User: The target is a phage tail protein.

Target sequence: MLTINTNGKVLELKFGLGELNAVDKALGLEIEKINLGEGFEMLVPKLQTANPLALAKIIPALTLNQPGRPKTEDEVLEVLKAVKEQFGSLQAFCDAVLNEMKHHFLTQDLVKDIEVTVPTQTTVQ

Starting minibinder: SDEEIVEEIREMLERIRYGARDTEDGMLLSHFKTGRILRRRIGSLPPEVKQRIKDLVREFFRTGDPEPVLDFVRYVLRHN

Folding the sequences together gives this model.
Amino acid sequence: MLTINTNGKVLELKFGLGELNAVDKALGLEIEKINLGEGFEMLVPKLQTANPLALAKIIPALTLNQPGRPKTEDEVLEVLKAVKEQFGSLQAFCDAVLNEMKHHFLTQDLVKDIEVTVPTQTTVQ
Amino acid sequence: SDEEIVEEIREMLERIRYGARDTEDGMLLSHFKTGRILRRRIGSLPPEVKQRIKDLVREFFRTGDPEPVLDFVRYVLRHN
Repeated sequence: MLTINTNGKVLELKFGLGELNAVDKALGLEIEKINLGEGFEMLVPKLQTANPLALAKIIPALTLNQPGRPKTEDEVLEVLKAVKEQFGSLQAFCDAVLNEMKHHFLTQDLVKDIEVTVPTQTTVQ
Repeated sequence: SDEEIVEEIREMLERIRYGARDTEDGMLLSHFKTGRILRRRIGSLPPEVKQRIKDLVREFFRTGDPEPVLDFVRYVLRHN
């Protein structure tokens, strides 16, 4: 289980069909004439580069039905700040996400050949 | 077969290069999908193979010529 702690809330990253469909839609619009599911495939290379603009699309998708889901640009920015504080860097967060994907049925094959060193997630408080 | 894999990769590379609005995204997707297609046959790819594919995909996006990528894919399939 991978979580983000922000403003006294806990956002759990989920990798179910709804969340991954939201990823596919959010990342697929960057490639004209993309095949269905290629936005979902982009999740891995976007996490590997730790692009903050990509994370701004990924985090709302993976938290789709969470009560504390960031919905505005300002809310997304606050989550990114919390992520950097909690994990030490955006790259460390992305590595944690890639490692977490190995434990989910729908994403495990996508990340099967990816080696990541995952720092221990530290929850302050 | 090897040539079926090579043709699948060719078609994917040409489609993505033609359709990608952002060249960096097109290269990232192309590199990632090339690796995924190869892993169906080879299981895992050494880091130097992954890096070489990435470099060749970048060259393909610059030149439009997929043959250097496909020649390396043939080499990898033949020796793994």

Model: All structures and binding outcomes here are computed, not measured.

User: The first trial is S44P in the binder. Which way does it shift affinity?

Model: Downward; affinity likely drops, so the starting design remains the incumbent, the best so far. Serine and proline both only graze target D113 from this loop position. Elsewhere, binder L45 loses its backbone hydrogen bond to D113, and binder K50 its salt bridge to that residue. Proline restricts the backbone and may reshape the loop.

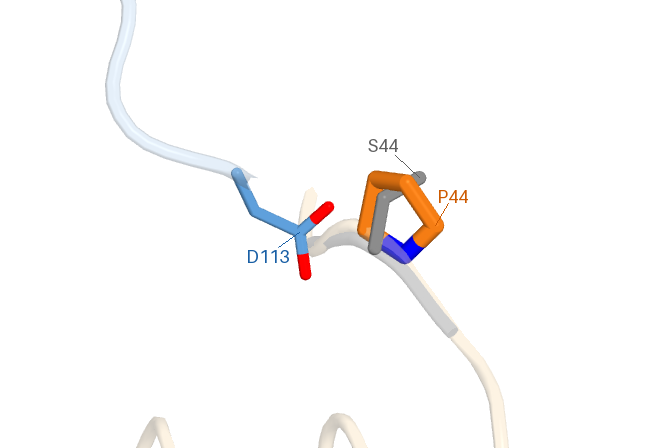
S44P near target D113, with the old side chain gray, the new one orange and the target blue. Each close-up shows one of several predicted models, with close polar atoms joined by dashes; the text goes by what most predictions agree on, which may be fewer bonds.

User: Would D25Y compromise the binder's hold?

Model: Yes, likely severely, and the incumbent stays. D25, in the binder's second helix, packs against target M42 and forms a salt bridge with target K46, despite the nearby negative charge of target E30. With tyrosine, no reliable bound structure emerges. Losing the charge pair is a plausible cause, and the bulky ring may also fit poorly.

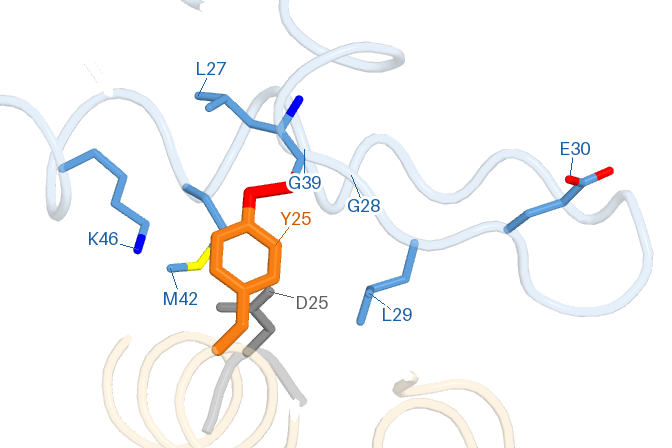
D25Y with nearby target residues, including E30, M42 and K46.

User: Is a variant with D22Q and R39P a stronger or weaker candidate?

Model: Much weaker, by prediction, so neither is kept. Binder loop residue D22 only brushes target E30, while R39 in the second helix rests against target D113. The variant cannot be placed on the target with confidence. Proline may disrupt that helix, but this trial does not separate the two replacements.

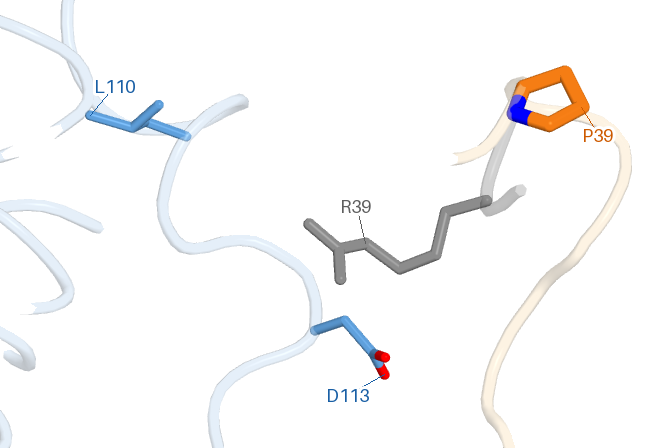
R39P laid onto the incumbent's pose, beside target L110 and D113.

User: Do L29M and K50R make the association less stable?

Model: Yes, far less stable in the prediction, and both are dropped. L29 in the binder's second helix nestles against target I31, E38 and M42. K50 in its third helix makes a salt bridge with target D113 and a hydrogen bond to its backbone. The variant's binding arrangement is uncertain. Both replacements preserve chemical class, so side-chain shape may matter at either site or both.

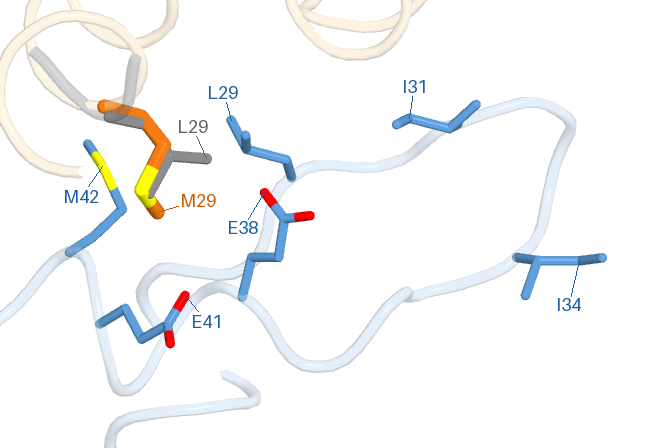
L29M among target residues including I31, E38 and M42.

User: In which direction do Y18A and D55E move affinity?

Model: Upward; predicted affinity rises, and both enter the incumbent. Y18 in the binder's first helix skims target K33, whereas alanine makes no lasting contact. Position 55, in the third helix, has none with either acid. Binder R21 gains a salt bridge with target E32, while binder L45 loses its backbone hydrogen bond to target D113. Removing the ring might let the neighboring loop settle differently, though neither replacement can be credited alone.

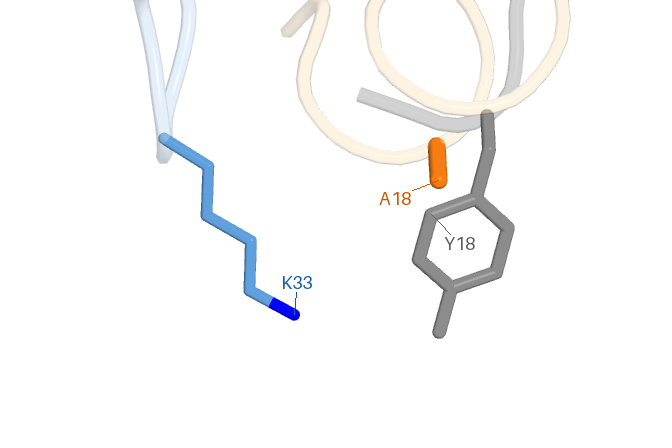
Y18A beside target K33.

User: Is L28Q likely to loosen the hold?

Model: Unlikely; the hold is expected to tighten, and Q28 is carried forward. Leucine at this spot in the binder's second helix lies against target P45. Glutamine keeps that packing and adds a hydrogen bond to target K46. The gain plausibly comes from a side chain whose stem can pack while its amide accepts a hydrogen bond from lysine.

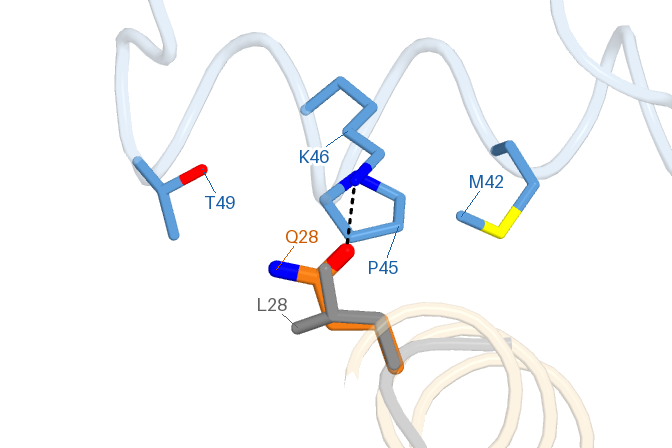
L28Q with target M42, P45, K46 and T49.

User: Would D22R make a stronger or weaker candidate?

Model: Stronger, the prediction suggests, so R22 joins the incumbent. This binder loop position has only glancing contact with target E30 before and after. A positive charge may suit that acidic neighbor better than a negative one, especially as binder D25 again sits close to target E30. No new salt bridge appears, so the explanation is tentative.

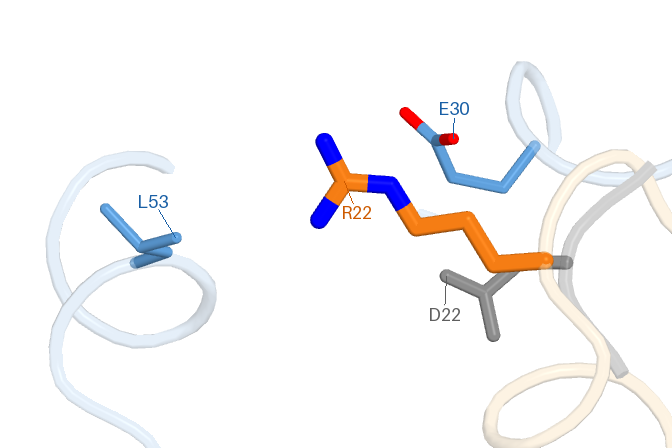
D22R with target E30 and L53.

User: Does S44P destabilize the association when made in this incumbent?

Model: No, modelled stability is about the same, and S44 stays. Either residue just brushes target D113, and no other contacts change. The hydrogen bond from binder L45, which proline cost the starting design, has already disappeared with Y18A and D55E, so there may be less to lose. A replacement's effect can depend on the sequence around it.

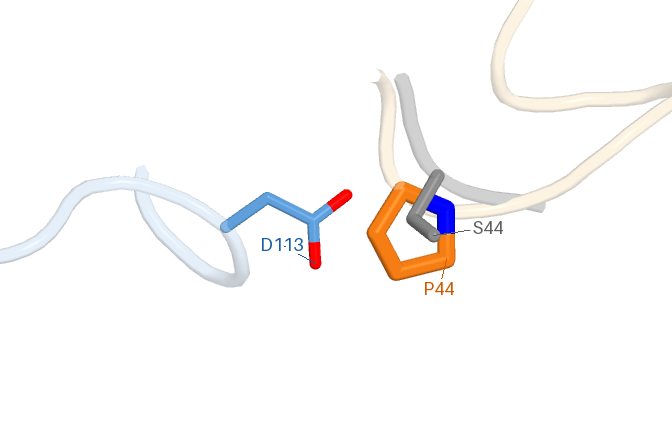
S44P beside target D113.

User: Where does affinity go with S44P and E55D together?

Model: In neither direction; it is likely unchanged, and the incumbent stands. Binder position 44 still grazes target D113, and position 55 forms no persistent target contact as glutamate or aspartate. Shortening that side chain preserves its charge, which fits the lack of an effect.

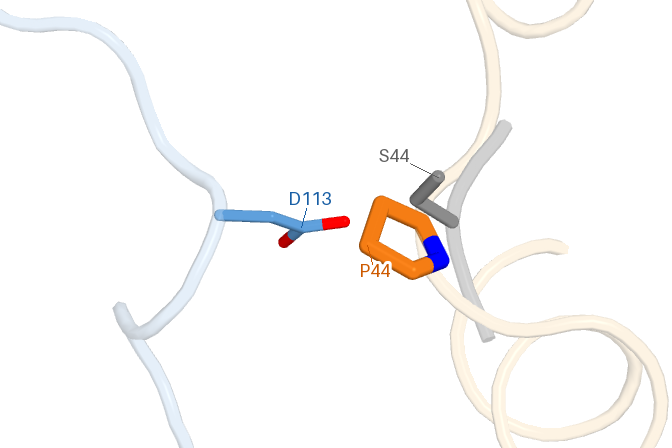
S44P, one of the paired replacements, near target D113.

User: Would A20Y with F32K compromise the hold?

Model: Yes, a large loss is predicted, and neither is retained. Binder loop residue A20 lightly touches target E30 and I31. F32, in the second helix, packs against target E41, V44, P45 and L110. The variant has no dependable pose. Lysine is probably a poor substitute for an aromatic ring on this mostly nonpolar patch, although tyrosine could also crowd the loop.

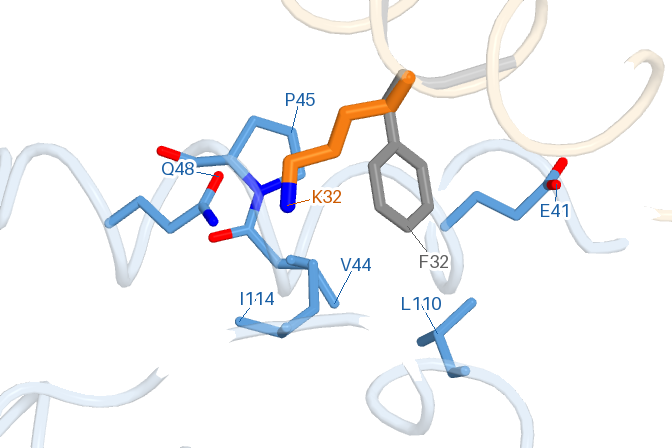
F32K laid onto the incumbent's pose, among target residues including E41, V44, P45 and L110.

User: Is the candidate stronger or weaker with H31D and E55D?

Model: Weaker, as modelled, so the incumbent is unchanged. Neither binder position holds a steady target contact before or after. However, binder Q28 stops packing against target K46, while binder R15 gains a hydrogen bond to the backbone of target K33. Aspartate at 31 might unsettle the second helix, since it is a poor helix former, but the contacts give no direct explanation.

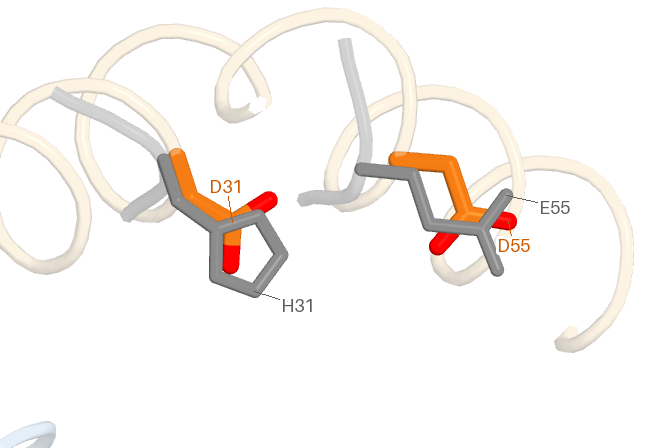
H31D and E55D, with no target residue close enough to be drawn.

User: Do T23V and D25S make the complex less stable?

Model: Yes, computed stability falls sharply, and both are discarded. Both sit in the binder's second helix, where T23 has no lasting target contact and D25 packs against target E30 and M42 and pairs with target K46. No convincing complex emerges. Serine, like tyrosine earlier, removes the negative charge at 25, which points to the salt bridge, though T23V may contribute.

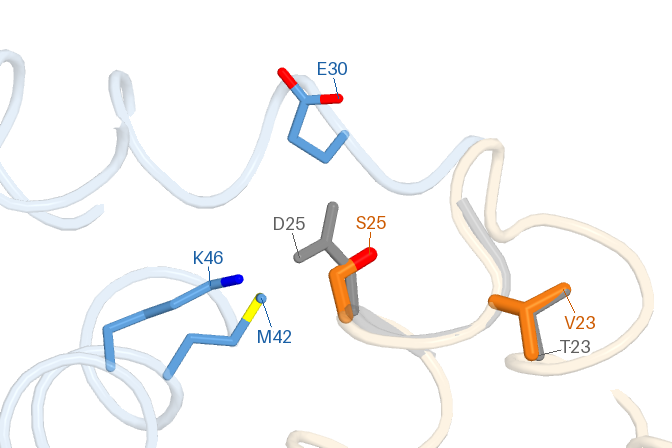
D25S and T23V laid onto the incumbent's pose, near target E30, M42 and K46.

User: Which way do G19I and R36H shift affinity?

Model: Steeply downward, by prediction, so the incumbent stays. G19 in the binder's first helix shares a backbone-to-backbone hydrogen bond with target E32. R36 in its second helix lies against target E41 and L110 and forms a salt bridge with E41. The variant's placement is unresolved. Isoleucine could obstruct the close backbone approach, and the shorter, mostly neutral histidine could forfeit the salt bridge.

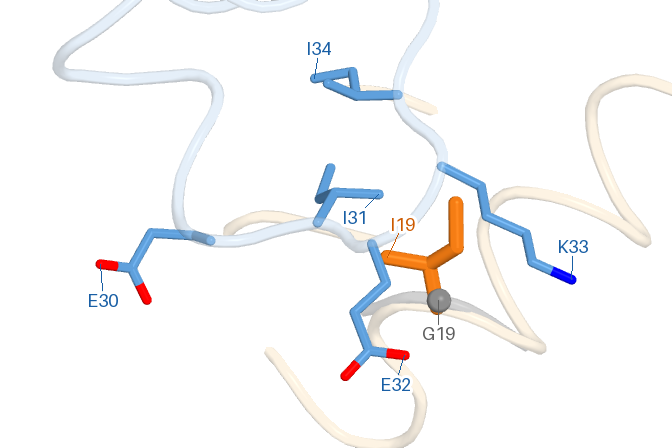
G19I laid onto the incumbent's pose, beside target E30 through I34.

User: Would R36N alone weaken the hold?

Model: Yes, it is expected to weaken it greatly, and R36 is kept. Arginine's contacts with target E41 and L110 give way to a complex that cannot be modelled reliably. This time the position is isolated. Asparagine is short and neutral, so the site appears to need arginine's reach, its charge or both.

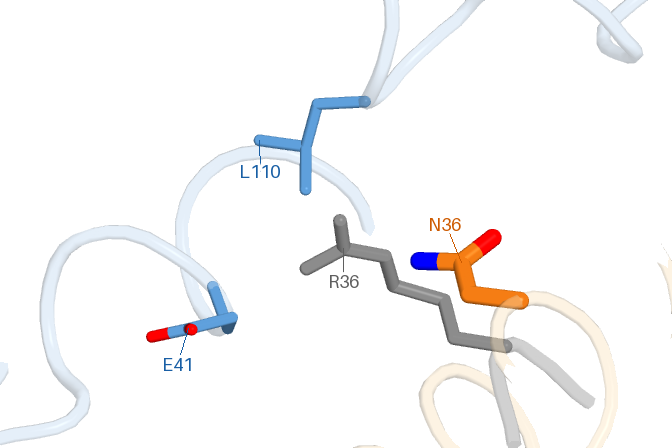
R36N with target E41 and L110.

User: Does E55D by itself give a stronger or weaker candidate?

Model: Neither; it is predicted to be about equivalent, and E55 remains. Neither acid steadily contacts the target from the binder's third helix. This suggests that H31D drives the loss in its pairing with E55D, and that Y18A drives the gain in its pairing with D55E, though that gain arises in a different background.

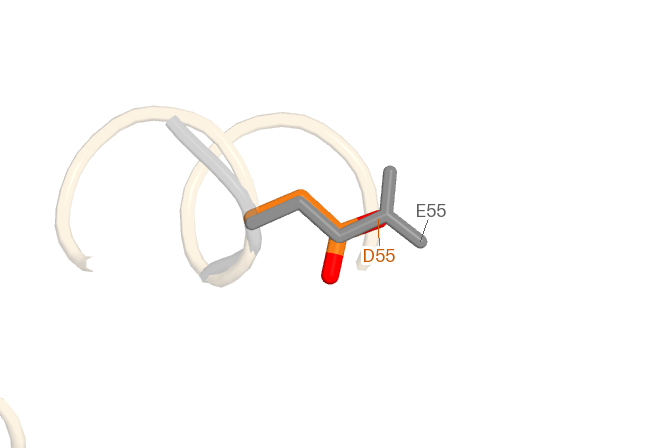
E55D, with no target residue near enough to be drawn.

User: Do R21G and K50Q make the association less stable?

Model: Yes, much less stable in the prediction, and neither is adopted. In the incumbent, binder loop residue R21 packs against target E30, and their backbones share a hydrogen bond. Binder K50 donates a hydrogen bond to the backbone of target D113. The variant yields no trustworthy pose. Glycine removes the packing side chain and may loosen the loop, while glutamine may not reproduce lysine's contact. Either could be responsible.

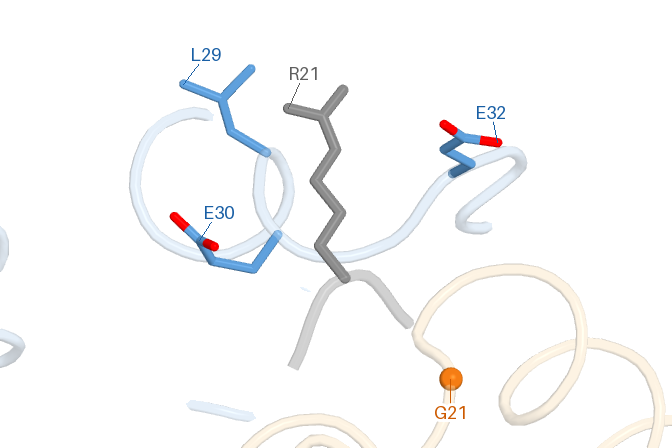
R21G laid onto the incumbent's pose, near target L29, E30 and E32.

User: Which design is best overall?

Model: The incumbent carrying Y18A, D22R, L28Q and D55E. It is predicted to bind far better than the starting design, and its interface is modelled with confidence.

Final sequence: SDEEIVEEIREMLERIRAGARRTEDGMQLSHFKTGRILRRRIGSLPPEVKQRIKELVREFFRTGDPEPVLDFVRYVLRHN

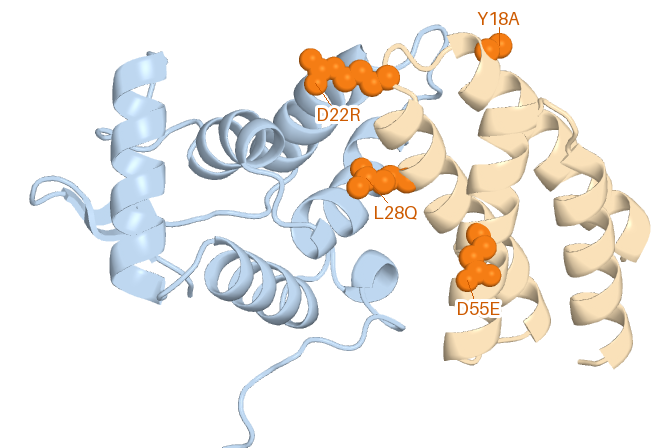
The whole final complex, with the target pale blue, the binder pale orange and the side chains that differ from the start as orange spheres.

User: What does this target want from a binder?

Model: The predictions favor a second helix with a nonpolar center flanked by charges. Binder L29 covers target I31 and M42, and the ring of binder F32 covers target V44, P45 and L110. Around them, acidic binder D25 pairs with target K46, while long, basic side chains meet the target's acids: binder K33 with E38 and E41, binder R36 with E41, and binder R39 with D113. Single replacements support D25 and R36 most directly; the case for the others rests on contacts or paired replacements.

Beyond that helix, binder R15 pairs with target E38, binder G19 and R21 bond to the backbone of target E32 and E30, and binder K50 reaches the backbone of target D113. The predicted gains come at the binder's margins: glutamine at 28 to hydrogen-bond with target K46, arginine at 22 near target E30, and probably alanine at 18. Position 55 accepts either acid.

The predictions argue against giving up the acid at binder position 25 or the arginine at 36, and proline at 44 is neutral at best. With less certainty, they also disfavor a charge at 32, bulk at 19 or 20, glycine at 21, aspartate at 31, proline within the second helix, and even conservative replacements at 29 or 50.